# Nanobody replacements at the interface with a putative pterin-4-alpha-carbinolamine dehydratase

The starting design was a nanobody (VHH) modelled against a putative pterin-4-alpha-carbinolamine dehydratase from Bacillales, with all three CDR loops at the interface.

Target sequence: MAERLTDDEIQAALAKVPEWRLEEKTIWRRYRFPSFMEAVGFVNRVAEVAERRNHHPFISLDYKVVTLRLTSWHAGGLTQADFDEAAEFDALYGSAGQA

Starting design: QVQLVESGGGLVQTGDSLRLSCAASGRTSDILYMGWFRQAPGKERELVAAIDVRIDRKYYADFAKGRFTISRDNAKNMLYLRMSSLKPEDTAVYYCAALAAVYEGPYVTLKDYWGQGTQVTVSS

Co-folded model of the target and the binder:
């Protein structure tokens, strides 16, 4: 179904989400917030995106820090879907503080 | 840590059915995906079927669609692969695999776990 990206394709995709880091078959990023409740709010927004895409990150919340990890394990690594979702999560963070 | 033990492989004839089982133990609450992979001689390991266990979403390789069914029993920590209409091309070592969260000091990472494999041989 979704096709695993090659190493070269992964590097190109990472350039579009420069705050994300590669770790074996996953990508991850930390998001920092000025308060616990803002971090919780971000997690809720992440959950909405994940439900719509039916593609769920591993979510870690440590007080004011959210760590997200994405993989397409069923495809044997990373697919474009991982990077598309990572970009949407970054957009959520970039719009933090808007009413 | 997660341990995976496969069973149910063997020698069968073209057209037969076979059910593989995988017993999971250890920190099974940390598992995110479980699946079956296979490796034929001289070929790379390939997906057969997988489940995202958090949402019960199943994935099948094209060759498996319509012939193979992945399922799990959460109460028993068992993963199954029912294979029907078997062909000689299905001859391979079948591996149970899982992706699970691992805690290393302040970090949480995702790691693969693999069983020992079980041989399936389909004679013509």

Numbering is sequential along each chain, not an antibody scheme. Nothing was measured: the structures were predicted, and every effect on binding was judged by computer from the modelled interface.

Binder residues Tyr33, Phe37, Ala50, Ala97 and Leu99 surrounded the target's helical Trp73, while Ala50 and Tyr59 lay against target His74. Binder Asp112 hydrogen-bonded to that tryptophan and formed a salt bridge with target Lys25.

On the target's strands, Phe58 was covered by binder Leu32, Ala101, Val108 and Leu110. Leu110 also met target Thr26 and Arg69, and the Val108 backbone hydrogen-bonded to that arginine. In CDR2, Arg54 bonded to the backbone of target His56 and Pro57, Arg57 bonded to that of target Asn54, and Ile55 rested on target His56.

## Tyr33 to Asp and Arg54 to Asn

Replacing Tyr33 with Asp and Arg54 with Asn was predicted to be severely damaging relative to the starting design, the initial reference. Tyr33 had flanked target Trp73 and Arg54 had reached the target's loop backbone, but the variant could not be placed reliably. A charge beside the indole ring or a shorter hydrogen-bond donor could each have been responsible.

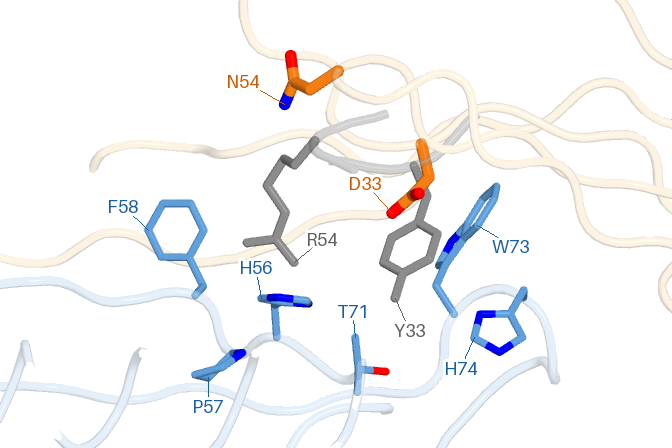
Tyr33 to Asp and Arg54 to Asn, with old side chains gray, new ones orange, and target residues including His56, Pro57 and Trp73 blue. Dashes in these pictures mark polar contacts in a single prediction; some don't hold up in repeat predictions, and the text doesn't count them.

## Leu99 to Ile and Asp112 to Asn

The variant with Leu99 to Ile and Asp112 to Asn scored far below the reference. Both CDR3 residues had contacted target Trp73, and no dependable binding mode remained. Neutral Asn cannot keep the salt bridge to target Lys25, a plausible cause, although the different branching of Ile may also have mattered.

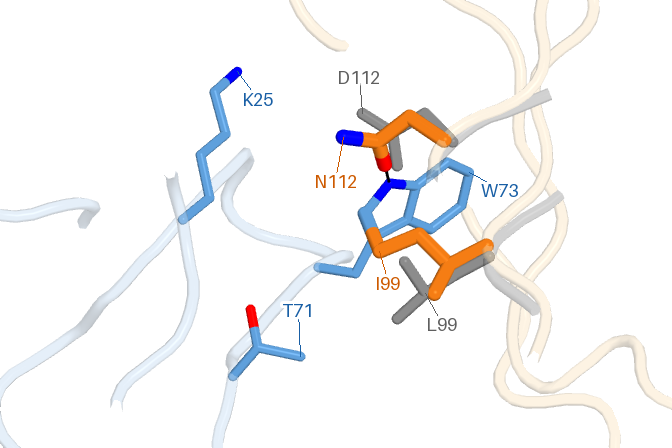
Leu99 to Ile and Asp112 to Asn near target Lys25, Thr71 and Trp73.

## Tyr59 to Trp and Val108 to Ile

Together, Tyr59 to Trp and Val108 to Ile were predicted to improve binding, and this variant became the reference. Trp59 still lay against target His74, while Ile108 kept the contact with target Phe58 and the backbone bond to target Arg69. The larger side chains may have filled the same sites more fully, but neither could be credited alone.

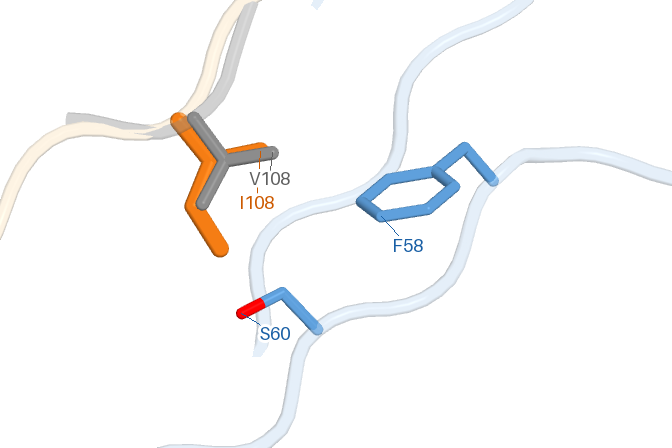
Val108 to Ile beside target Phe58 and Ser60.

## Arg57 to Ser

Arg57 to Ser in CDR2 ranked worse than the reference. The hydrogen bond to the backbone of target Asn54 gave way to a glancing contact, probably because Ser was too short. A new contact between binder Leu47 and target His74 evidently did not compensate.

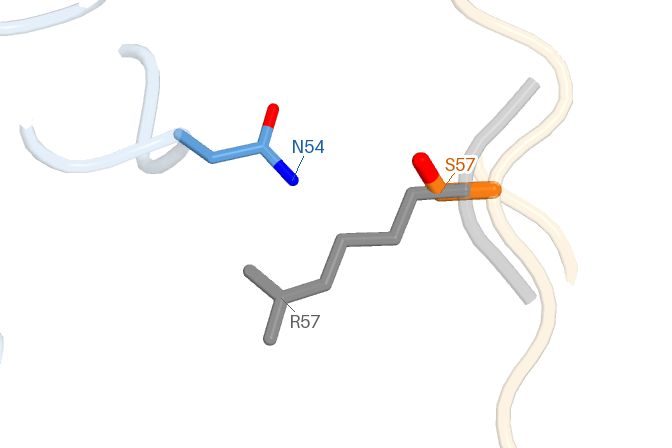
Arg57 to Ser next to target Asn54.

## Tyr33 to Ile and Trp59 to Gln

Combining Tyr33 to Ile with Trp59 to Gln was predicted to impair binding greatly. The original rings had met target Trp73 and His74, respectively, and without them the nanobody's position was uncertain. Flat aromatic faces may suit these two target rings better than branched or amide side chains.

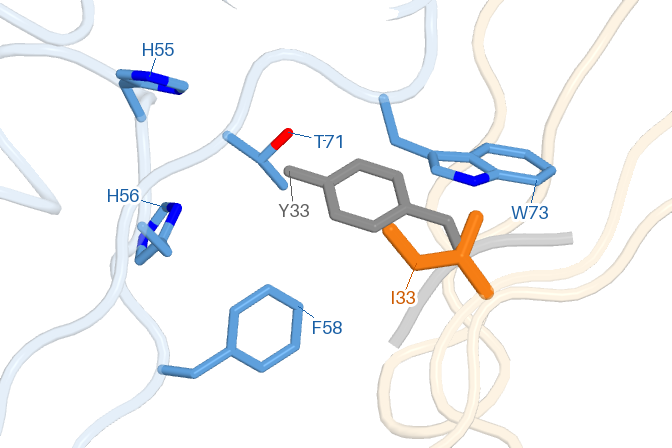
Tyr33 to Ile with target residues including Phe58, Thr71 and Trp73.

## Leu99 to Trp and Tyr107 to Gln

With Leu99 to Trp and Tyr107 to Gln, the design ranked far worse. Trp99 reached target Thr26 and Thr71 in addition to Trp73, while Gln107 lost the tyrosine's faint contacts with target Arg30 and Arg69. These contacts did not explain so large a drop. Trp may have been too bulky, or Tyr107 may have supported the shape of CDR3.

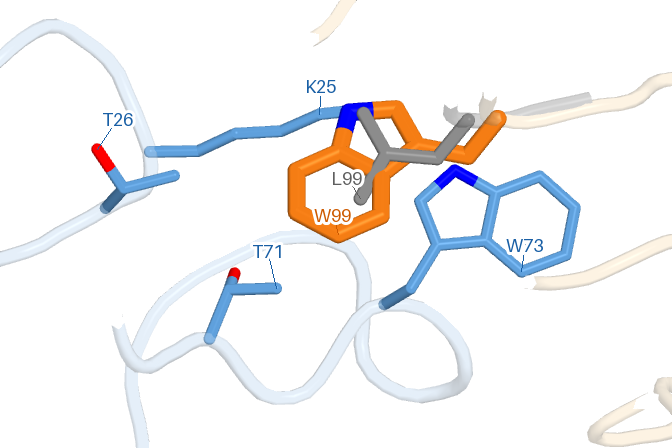
Leu99 to Trp among target Lys25, Thr26, Thr71 and Trp73.

## Arg57 to Gln

Changing Arg57 to Gln was predicted to be damaging. Gln still hydrogen-bonded to target Asn54, but binder Arg54 and Ile55 no longer lay against target His56, and Arg54 lost its bond to target Pro57. Arg57 may therefore have helped to position the neighbouring stretch of CDR2.

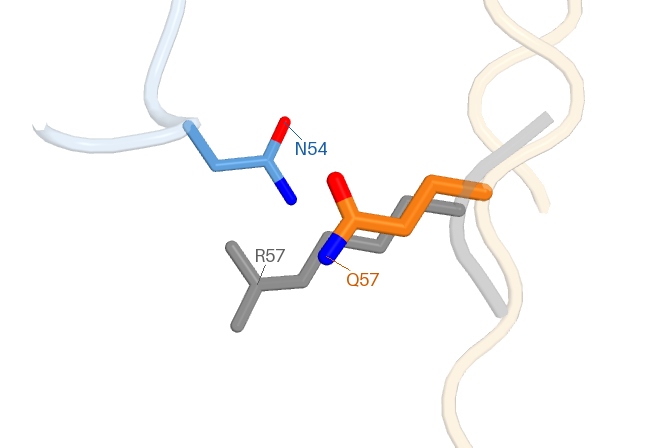
Arg57 to Gln beside target Asn54.

## Leu99 to Tyr

Leu99 to Tyr scored above the reference and was carried forward. Where Leu had met only target Trp73, Tyr also reached target Lys25, Thr26 and Thr71, suggesting that its ring bridged the helix and the nearby strand and loops. Elsewhere, binder Ile108 gained packing against target Arg69, while Arg54 lost packing against target His56 and Leu110 against target Phe58.

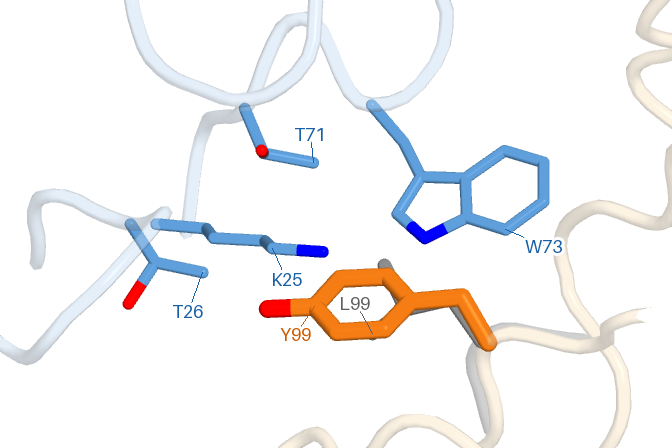
Leu99 to Tyr with target Lys25, Thr26, Thr71 and Trp73.

## Gly35 to Phe and Tyr99 to Leu

The pairing of Gly35 to Phe with Tyr99 to Leu ranked far worse than the new reference. Gly35 in CDR1 had only grazed target Trp73, and the variant had no reliable placement. Reverting position 99 gave up the tyrosine's reach, but Leu had allowed a defined complex before, which pointed to Phe35 crowding the tryptophan's site.

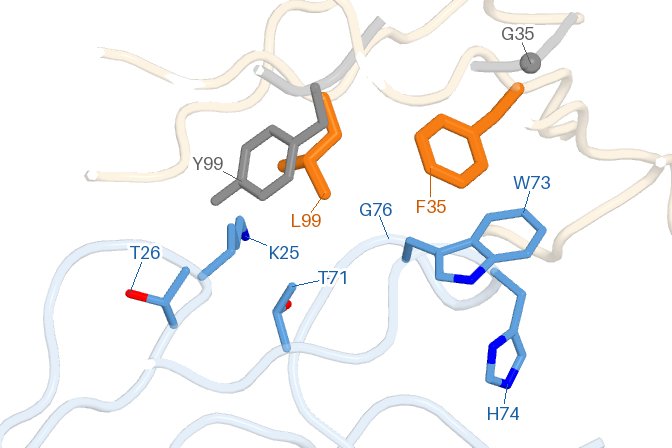
Gly35 to Phe and Tyr99 to Leu near target residues including Thr71, Trp73 and His74.

## Trp59 to Tyr and Tyr99 to Phe

A variant carrying Trp59 to Tyr and Tyr99 to Phe scored below the reference. Tyr59 stayed against target His74, and Phe99 kept target Thr26, Thr71 and Trp73 but lost Lys25. Binder Leu110 regained target Phe58. The missing hydroxyl at 99, the smaller ring at 59, or both could account for the decline.

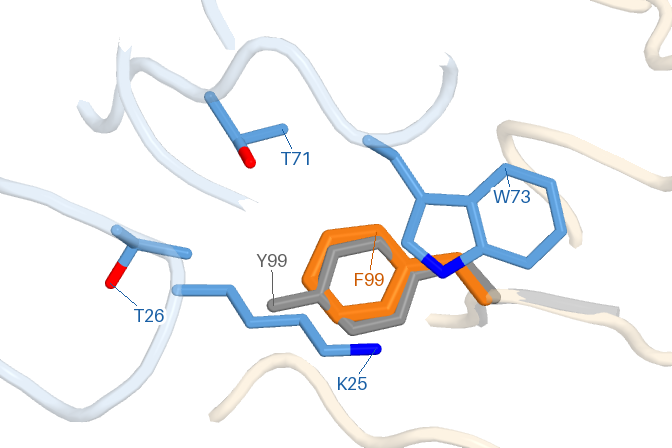
Tyr99 to Phe among target Lys25, Thr26, Thr71 and Trp73.

## Gly35 to Met

On its own, Gly35 to Met was predicted to be highly damaging. Glycine had made only marginal contact with target Trp73, yet Met left no trustworthy model of the complex. As with Phe, the side chain probably occupied space that the tryptophan needed.

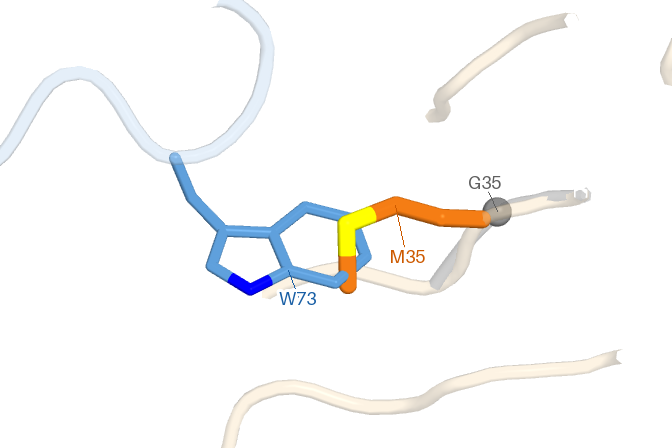
Gly35 to Met beside target Trp73, with the variant laid onto the earlier design's pose.

## Trp59 to His

Trp59 to His scored far below the reference. His59 still touched target His74, and binder Ile108 lost its packing against target Arg69. The smaller, more polar ring may have covered the target histidine less well, though the contacts hardly explained the size of the effect.

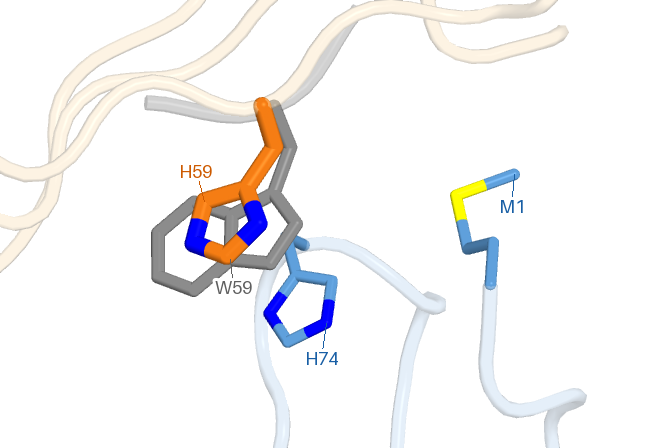
Trp59 to His with target Met1 and His74.

## Leu32 to Thr and Asp112 to Asn

Leu32 to Thr with Asp112 to Asn was predicted to impair binding sharply. The replacements shortened a hydrophobic partner of target Phe58 and removed the charge facing target Lys25, and the nanobody could not be positioned with confidence. A second such result with Asn112 cast suspicion on the lost salt bridge, without isolating it.

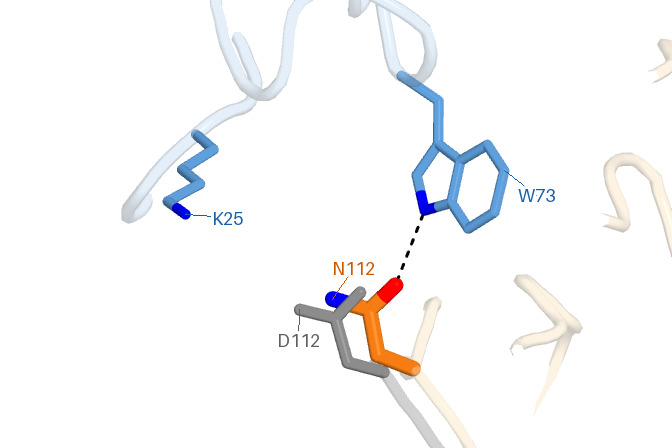
Asp112 to Asn near target Lys25 and Trp73.

## Ala101 to Leu and Tyr103 to Phe

The CDR3 replacements Ala101 to Leu and Tyr103 to Phe ranked worse. Leu101 remained on target Phe58, which Tyr103 had brushed, while Phe103 had no consistent partner. Binder Ile108 lost contact with that same ring, and Leu110 with target Arg69, so the larger Leu may have displaced its neighbours.

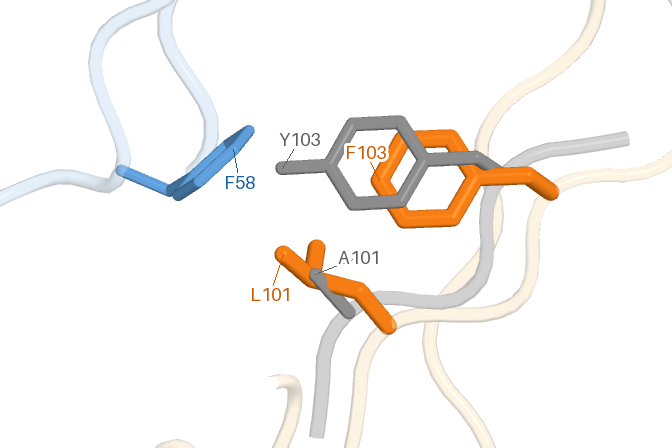
Ala101 to Leu and Tyr103 to Phe around target Phe58.

## Trp59 to Ser and Ile108 to Leu

Introducing Trp59 to Ser and Ile108 to Leu put the design far below the reference. Ser59 still met target His74, and Leu108 kept target Phe58 and the backbone bond to target Arg69, but not the packing against it. Binder Ile55, Tyr99 and Leu110 lost target His56, Lys25 and Thr26, respectively. Binder Leu47 gained target Ala75, and Asp112 came close to the similarly charged target Glu24. Such scattered changes suggested that the whole interface had shifted.

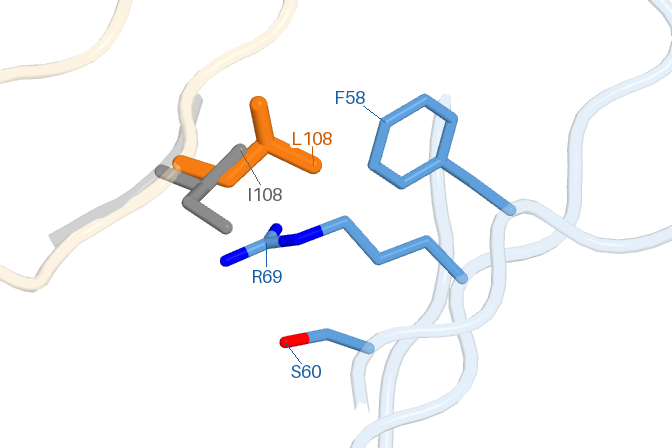
Ile108 to Leu beside target Phe58, Ser60 and Arg69.

## Leu110 to Asp and Asp112 to Leu

Exchanging side chains through Leu110 to Asp and Asp112 to Leu was predicted to be strongly damaging. No credible complex emerged. Position 110, which had lain against target Thr26 and Arg69, became charged, while Leu112 could form neither polar bond to target Lys25 and Trp73. Either mismatch might have sufficed.

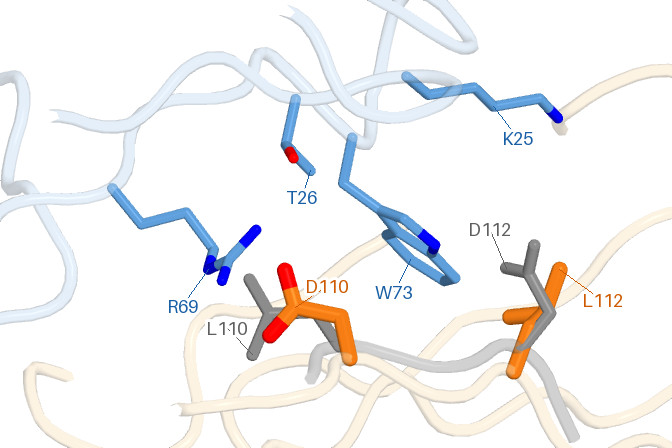
Leu110 to Asp and Asp112 to Leu with target Lys25, Thr26, Arg69 and Trp73.

## Ile55 to Thr and Asp56 to Gly

In CDR2, Ile55 to Thr with Asp56 to Gly ranked better, giving a new reference. Thr55 rested on target His56 as Ile had, and binder position 56 had no lasting target contact before or after. The contacts left the gain unexplained, although glycine may have eased the turn of the loop.

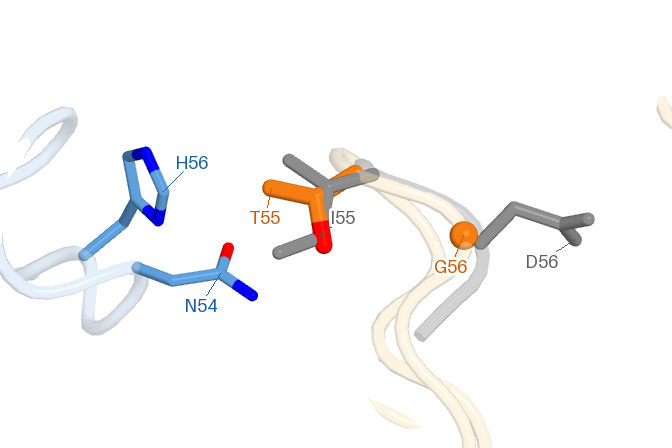
Ile55 to Thr and Asp56 to Gly near target Asn54 and His56.

## The resulting design

The best design overall carried Ile55 to Thr, Asp56 to Gly, Tyr59 to Trp, Leu99 to Tyr and Val108 to Ile. It ranked far better than the start, and its interface was predicted with confidence.

Final sequence: QVQLVESGGGLVQTGDSLRLSCAASGRTSDILYMGWFRQAPGKERELVAAIDVRTGRKWYADFAKGRFTISRDNAKNMLYLRMSSLKPEDTAVYYCAAYAAVYEGPYITLKDYWGQGTQVTVSS

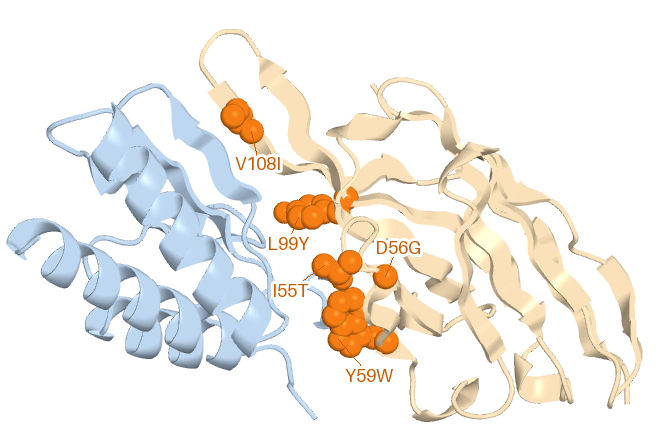
The final complex, with the target pale blue, the binder pale orange, and side chains that differ from the start as orange spheres.

## What the target wants from a binder

The predictions favored an open, largely hydrophobic site for target Trp73, lined by binder Tyr33, Phe37, Ala50 and Ala97, with Gly35 leaving room. Tyr was preferred at binder position 99, where it also reached target Lys25, Thr26 and Thr71. The best designs placed Trp59 against target His74 and kept the acidic Asp112 bonded to target Lys25 and Trp73.

Over the target strands bearing Thr26, Phe58 and Arg69, the favored binder residues were aliphatic: Leu32, a small Ala101, Ile108 and Leu110. Along the target loop, they were the long hydrogen-bond donors Arg54 and Arg57, with Thr55 and Gly56 between them.

Single replacements argued against bulk at binder position 35, shorter side chains at 57 and His at 59. Paired replacements argued, less directly, against losing the charge at 112, the ring at 33, or the hydrophobic side chains at 32 and 110.